# Substitutions in an antibody Fv against a glyoxalase-like domain-containing protein

Target, glyoxalase-like domain-containing protein: MSEQWSLTVDCARPRELAVFWCLALGYVPAAPPEGFATWEAWQTHFKVPEDEWDDGAFIEDPDGVQPGVSFLKVPEPKVVKNRMHFDIRVGGGRQEPSEMRWPQVQAVVDKLVAAGGTLLRVDESNGTPDHLTMADPEGNEFDVL

Starting Fv, numbered sequentially along each chain: VH: EVQLLESGGDLIQPGGSLRLSCAASGVTFSELALSWVRQAPGKGLEWVSIIKNDGRTYYADSVKGRFTISRDNSKNTLYLQMHSLRAEDTAVYYCARLDYYTGLDVWGKGTTVTVSS VL: DIVMTQSPSFLSASVGDRVTITCRASQGISYDLAWYQQKPGKAPKLLIQAALIPASGVPSRFSGSGSGTEFTLTISSLQPEDFATYYCQQYRKYPLTFGQGTKVEIK

Computed backbone of the complex, before any changes:
Amino acid sequence: MSEQWSLTVDCARPRELAVFWCLALGYVPAAPPEGFATWEAWQTHFKVPEDEWDDGAFIEDPDGVQPGVSFLKVPEPKVVKNRMHFDIRVGGGRQEPSEMRWPQVQAVVDKLVAAGGTLLRVDESNGTPDHLTMADPEGNEFDVL
Amino acid sequence: EVQLLESGGDLIQPGGSLRLSCAASGVTFSELALSWVRQAPGKGLEWVSIIKNDGRTYYADSVKGRFTISRDNSKNTLYLQMHSLRAEDTAVYYCARLDYYTGLDVWGKGTTVTVSS
Amino acid sequence: DIVMTQSPSFLSASVGDRVTITCRASQGISYDLAWYQQKPGKAPKLLIQAALIPASGVPSRFSGSGSGTEFTLTISSLQPEDFATYYCQQYRKYPLTFGQGTKVEIK
């Protein structure tokens, strides 16, 4: 049995970045911790100052299959290329014909650009489009394929 | 699942008073932020007031000083006490839950207030 | 107060059409925008949360886009049950404010 895992993204604006990644992954805002019906109740119970309520954000797979992702405010800016990145698989896999896969990939990328992402480049394999490299609103690179 | 049900709407004369109620079921009531939203006949939605889980209250300028929002956690009931009613207060009044992240995600069916001579 | 300006106020469309409704905020609200659908005689229903995320049970033909001050609701292929009034609403600052609504009717 493999270990359970999740991902934390250090960032400047956790709540805003979390909304982008909900769209990108098909995730929703995470349910509050056990024992609380709302995040507001959790925040007030632990006496979190209201100006810190957006210093963290949590998103989850609504189907409960994929790992959760958390976003945590840090004071350090991004300086270099991210050392890890997402691959978002939307086109059914590389084995699918390009004319079937690529319109789906393109549609997702267009949607993410409209949500604040940036298209960086189209990457080819053997002369045909393979994936697109994007940046999220904070400049974290990821692939759509 | 959260369910909200408004009551107390009536026909009232200008300058009169009325108290609306909103009964909540299916949730831990004390943890909710609960709002009143109204809709005048043939018009759009207008936010009226909110009471948060920690008891803080906020009001639209159009009702400030005339309306008071409150809650009774032992009865799972939200109230809107309305005074000095005016013709422009005529509307369907909805009770709705505000979630910090998602907006007004649960709505009641509404109760009608008519302010007329 | 944050003024929400919705356009158009009225839209006539046929089943199968792509419909786009826009909403502008008078100041930045990040992603703190919801879209509601309201049918005649019924309470509003949350359609899109956080500008981008469809609410539970919302058909895939509904999508939201935008952030900051400009937002769009798109219905990719209009269905008979989608003829309704649509409202945007910001929830970043009190007072909470709605757009004036967009009534979508059959052509």

All structures and outcomes below were computed, with no lab measurement.

## Variant 1

The predicted binding outlook for heavy-chain K52R/Y101Q was positive. Heavy-chain Lys52 had formed a salt bridge with target Glu50; arginine, with its broader charged group, also reached target Glu40. Heavy-chain Gln101 gained a backbone hydrogen bond to target Arg15 and ceded target Trp39 to heavy-chain Tyr100, whose hydrogen bonds rearranged. Neither substitution could be credited alone. This variant became the parent.

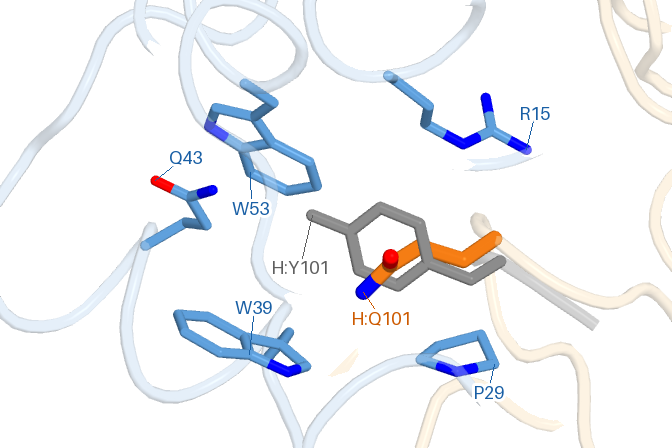
Heavy-chain Y101Q, with the old side chain gray, the new one orange and target residues, including Arg15 and Trp39, blue. In every panel, a dashed line is a polar contact in that particular model; a bond that most other predictions lack is treated as absent in the text.

## Variant 2

With heavy-chain N53D/R56G and light-chain L52N, the modelled hold on the target was far looser. No reliable pose emerged. In the parent, heavy-chain Asn53 had hydrogen-bonded to target Thr44, heavy-chain Arg56 had paired with target Glu50, and light-chain Leu52 had covered target Val19, Leu23 and Ala115. Both charge complementarity and hydrophobic contact plausibly suffered. The parent was kept.

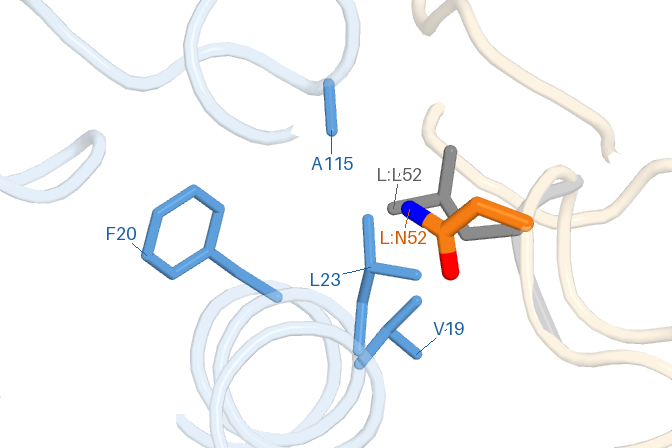
Light-chain L52N, overlaid on the parent's pose, beside target Val19, Leu23 and Ala115.

## Variant 3

Bearing heavy-chain R52K and light-chain I53F, the binder was predicted to bind less strongly. Lysine kept both salt bridges, and phenylalanine extended contact from target Cys22 to Val19 and Pro29, so the local contacts did not explain the result. Elsewhere, heavy-chain Glu31 lost hydrogen bonds with target Ala37 and Thr38 while gaining one to target His45. Neither substitution was retained.

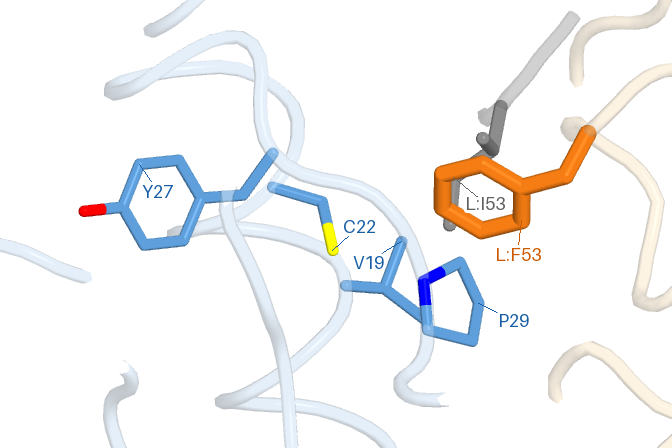
Light-chain I53F beside target Val19, Cys22 and Pro29.

## Variant 4

With heavy-chain R52H and light-chain L52I/Y91H, predicted engagement with the target faded. Heavy-chain His52 hydrogen-bonded to target Glu40 but formed neither salt bridge, as suits a mostly neutral side chain. Light-chain Ile52 lost target Ala115, while light-chain position 91 still only grazed target Arg15. Lost charge pairing was a plausible cause, and the parent stood.

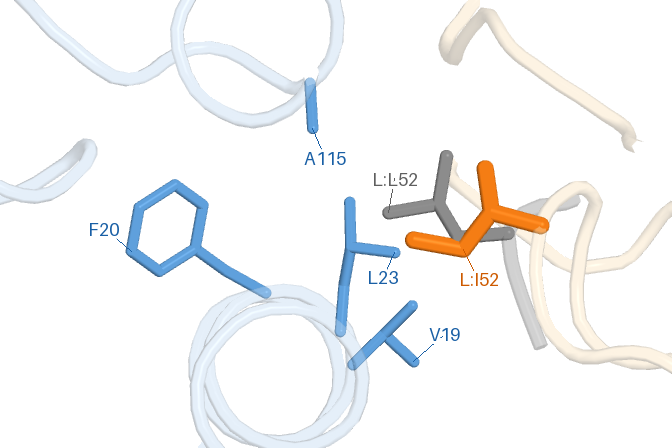
Light-chain L52I beside target Val19, Leu23 and Ala115.

## Variant 5

Light-chain S30G/Y31L/I53M was expected to improve binding. Glycine and leucine gave up hydrogen bonds to target Glu16 and the Ala115 backbone, respectively, though leucine still lay against target Glu16 and Val19. Flexible methionine spanned target Val19, Cys22 and Pro29, where isoleucine had met only Cys22. That coverage may have helped, although phenylalanine had reached the same residues in variant 3. This became the new parent.

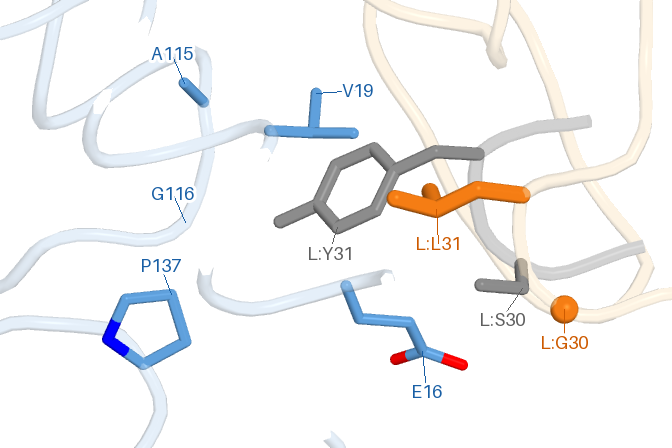
Light-chain S30G/Y31L beside target Glu16, Val19 and Ala115.

## Variant 6

For heavy-chain Y100Q with light-chain Y91F, computed affinity decreased sharply relative to the parent. Heavy-chain Gln100 kept contact with target Glu40, Gln43 and Trp53 but lost Trp39. Light-chain Phe91 lacked the hydroxyl of Tyr91, which in this parent hydrogen-bonded to target Arg15. Either loss could have mattered, and both tyrosines stayed.

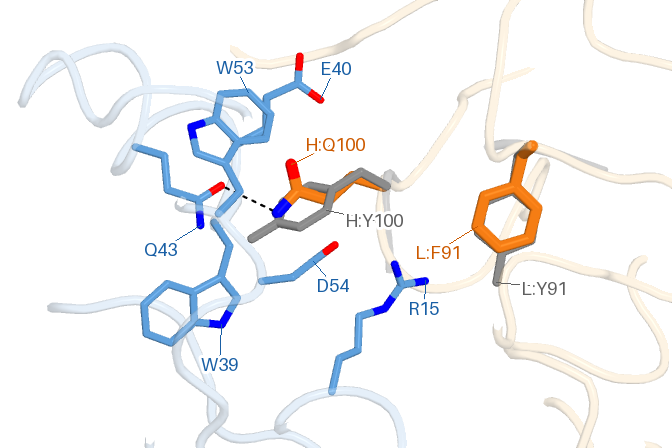
Heavy-chain Y100Q and light-chain Y91F among target Arg15, Trp39 and Trp53.

## Variant 7

The modelled binding outlook for heavy-chain Y100N with light-chain L31R was strongly negative. The binder could not be placed with confidence. Asparagine was probably too small to replace a ring resting against target Trp39 and Trp53, while arginine brought charge toward nonpolar target Val19, albeit with Glu16 nearby. The parent was unchanged.

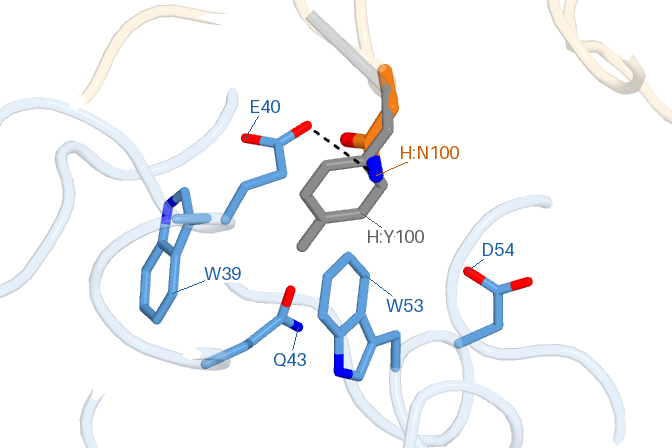
Heavy-chain Y100N with target Trp39, Glu40, Gln43 and Trp53.

## Variant 8

The change was heavy-chain R52E/N53Q, and the predicted hold was much looser. Without a dependable pose, the cause could only be inferred: glutamate would face repulsion from target Glu40 and Glu50, which arginine had bridged, and the longer glutamine might disturb the hydrogen bond to target Thr44. Both were dropped.

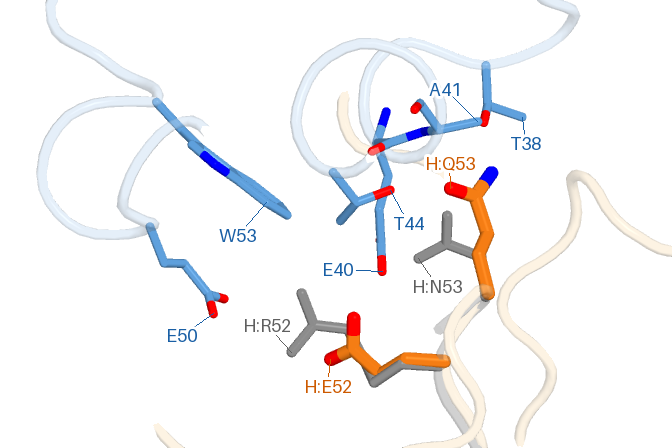
Heavy-chain R52E/N53Q, superimposed on the parent's pose, near target Glu40, Thr44 and Glu50.

## Variant 9

Carrying heavy-chain R52T/D54L, the binder was predicted to bind far less strongly. It adopted a different pose, with threonine hydrogen-bonded to target Asp110 and leucine against target Asp110 and Val113. Heavy-chain Asp54 had only brushed target Thr44, so losing arginine's salt bridges may have released the original pose. The parent remained.

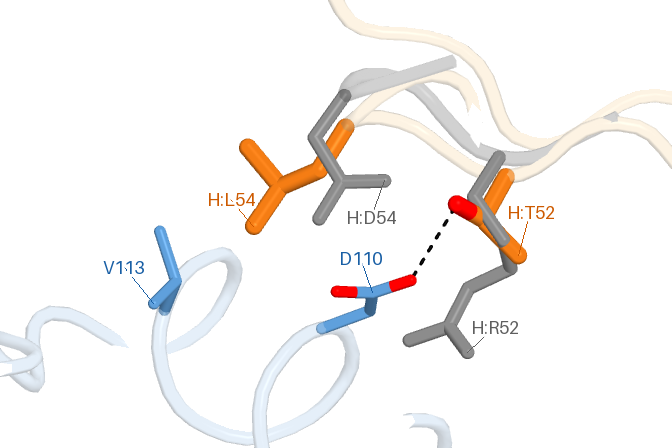
Heavy-chain R52T/D54L near target Asp110 and Val113, with the parent overlaid on the new pose.

## Variant 10

With heavy-chain E31T and light-chain L31D, modelled engagement faded markedly. The pose was uncertain. Heavy-chain Glu31 had hydrogen-bonded to the backbone of target Ala37 and Thr38, which threonine might not reach. Aspartate would replace leucine's contact with target Glu16 and Val19 with a charge unsuited to either. Neither was carried forward.

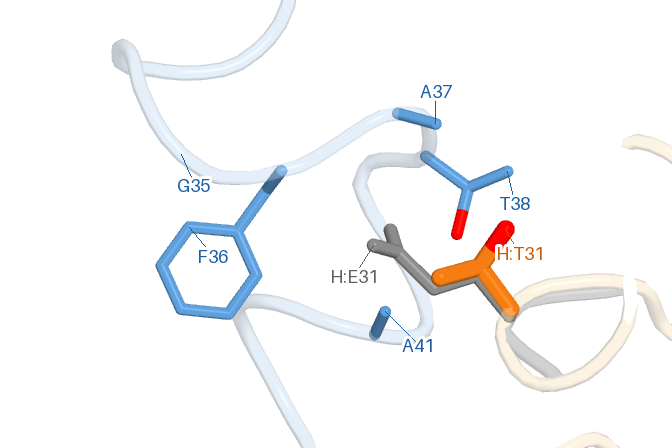
Heavy-chain E31T, placed in the parent's pose, beside target Phe36, Ala37 and Thr38.

## Variant 11

Heavy-chain R52K with light-chain L31Y/M53I was expected to weaken binding. All three restored starting residues. Tyrosine regained its hydrogen bond to the target Ala115 backbone, but lysine lost target Glu40 and isoleucine lost target Val19 and Pro29. Heavy-chain Gln101 also lost its bond to target Arg15. The losses apparently outweighed the gains, and the parent was kept.

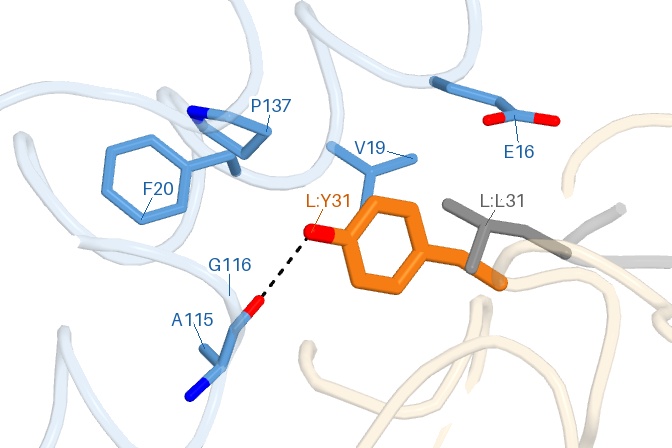
Light-chain L31Y beside target Glu16, Val19 and Ala115.

## Variant 12

For heavy-chain R56N/Q101G with light-chain Y91Q, predicted affinity fell far below the parent's. No trustworthy pose was obtained. Neutral asparagine could not replace the salt bridge to target Glu50, and the other substitutions altered residues hydrogen-bonded to target Arg15, with glycine perhaps loosening its loop. The variant was set aside.

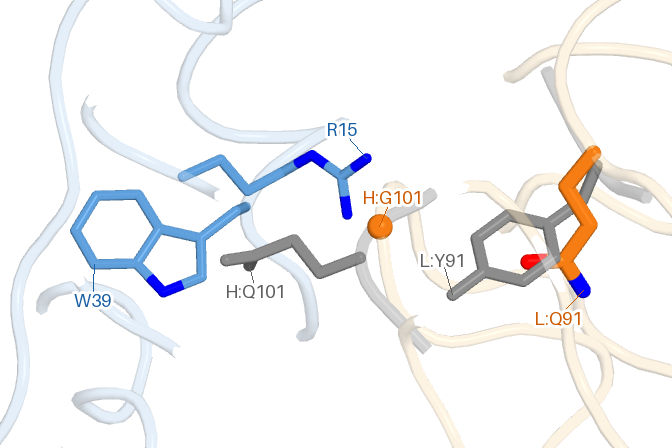
Heavy-chain Q101G and light-chain Y91Q with target Arg15 and Trp39.

## Variant 13

Heavy-chain R52K with light-chain G30S/A50G had a strongly negative computed binding outlook. Lysine paired with target Glu40 but lost Glu50. Serine recovered a hydrogen bond to target Glu16, while glycine gave up a faint contact with target Val19. These modest changes did not fully explain so large a drop. The parent stood.

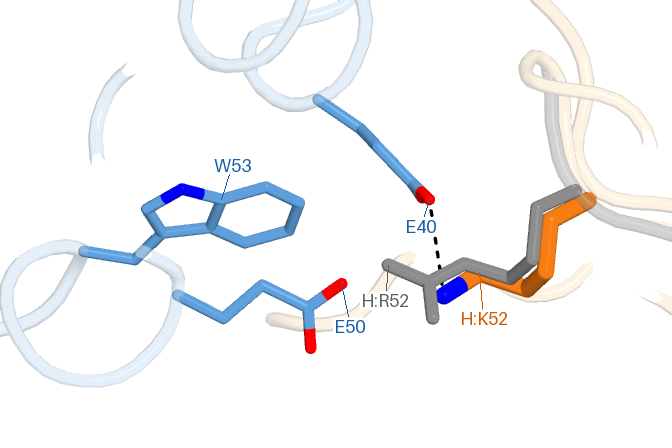
Heavy-chain R52K beside target Glu40, Glu50 and Trp53.

## Variant 14

After heavy-chain E31V and light-chain Y91N, the predicted hold was far looser. The binding geometry was unresolved. Valine's side chain could not hydrogen-bond to the backbone of target Ala37 and Thr38, and asparagine probably fell short of target Arg15, which tyrosine had reached. Neither was adopted.

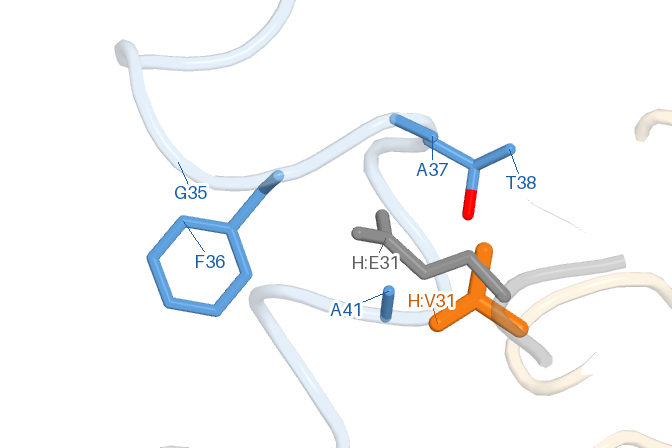
Heavy-chain E31V with target Phe36, Ala37 and Thr38.

## Variant 15

Bearing heavy-chain E31D/L98Y, the binder was predicted to bind more strongly. The shorter aspartate lost target Phe36 and the bond to the Thr38 backbone, but still hydrogen-bonded to target Ala37 and, through its own backbone, Thr38. Tyrosine grazed target Glu40, where leucine had made no lasting contact.

Nearby, heavy-chain Asn53, Asp54 and Gln101 gained contacts with target Glu40, Thr44 and Arg15, respectively. The loops may have settled more closely, though neither substitution was tested alone. This variant became the parent.

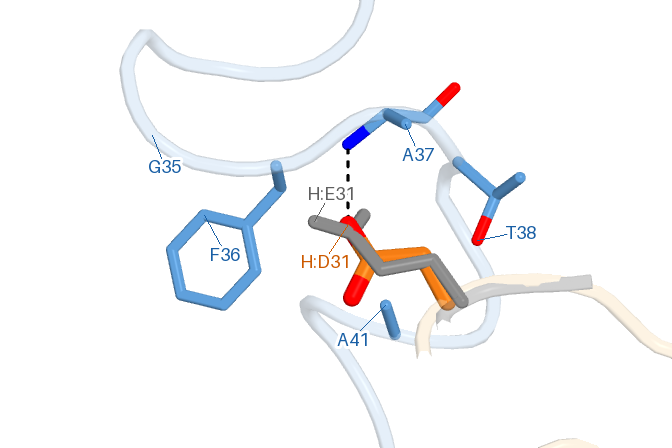
Heavy-chain E31D beside target Ala37, Thr38 and Ala41.

## Variant 16

The heavy-chain R56I/Q101Y variant's predicted engagement faded. Tyrosine added contacts with target Trp39, Glu40 and Gln43, but isoleucine forfeited the salt bridge to target Glu50, and heavy-chain Arg52 and Asn53 both lost target Glu40. Heavy-chain Asp99 also came close to that like-charged residue. The extra aromatic contact seemingly could not offset poorer electrostatics, and the parent was retained.

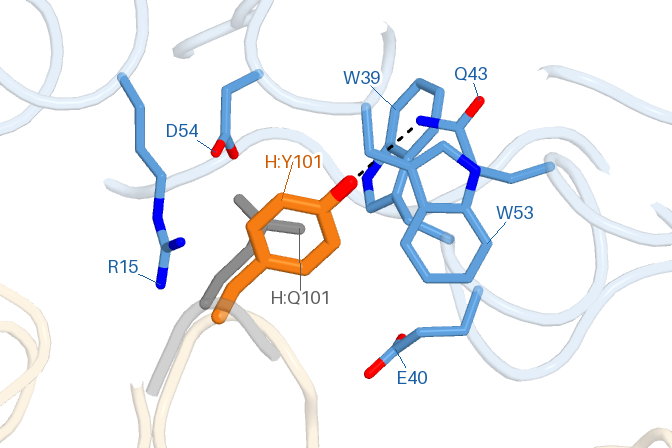
Heavy-chain Q101Y among target Arg15, Trp39, Glu40 and Gln43.

## Final design and what the predictions favored

Variant 15 was best overall, with far better predicted binding than the start. It carried heavy-chain E31D/K52R/L98Y/Y101Q and light-chain S30G/Y31L/I53M, and its interface was modelled with confidence.

Final sequence: VH: EVQLLESGGDLIQPGGSLRLSCAASGVTFSDLALSWVRQAPGKGLEWVSIIRNDGRTYYADSVKGRFTISRDNSKNTLYLQMHSLRAEDTAVYYCARYDYQTGLDVWGKGTTVTVSS VL: DIVMTQSPSFLSASVGDRVTITCRASQGIGLDLAWYQQKPGKAPKLLIQAALMPASGVPSRFSGSGSGTEFTLTISSLQPEDFATYYCQQYRKYPLTFGQGTKVEIK

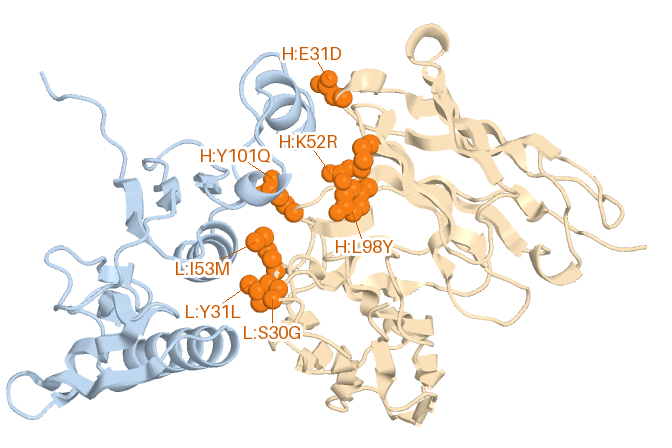
The final complex, with the target pale blue, the binder pale orange and side chains differing from the start as orange spheres.

Because substitutions always came in groups, preferences at single positions remained inferences. On the heavy chain, the predictions favored arginines at 52 and 56 facing the target's acidic Glu40/Glu50 patch, Asn53 bonded to target Thr44, and aromatic Tyr100 against target Trp39 and Trp53. They also favored a carboxylate at heavy-chain 31 for the backbone around target Ala37.

Target Arg15 was best served by polar partners: heavy-chain Gln101, light-chain Asp32 as a salt bridge, and possibly light-chain Tyr91. The surface around target Val19 suited nonpolar light-chain Leu31, Ala50, Leu52 and Met53.

The predictions disfavored replacing either heavy-chain arginine (even with lysine at 52), shrinking heavy-chain Tyr100, neutralizing heavy-chain 31, or bringing charged or small polar side chains against target Val19.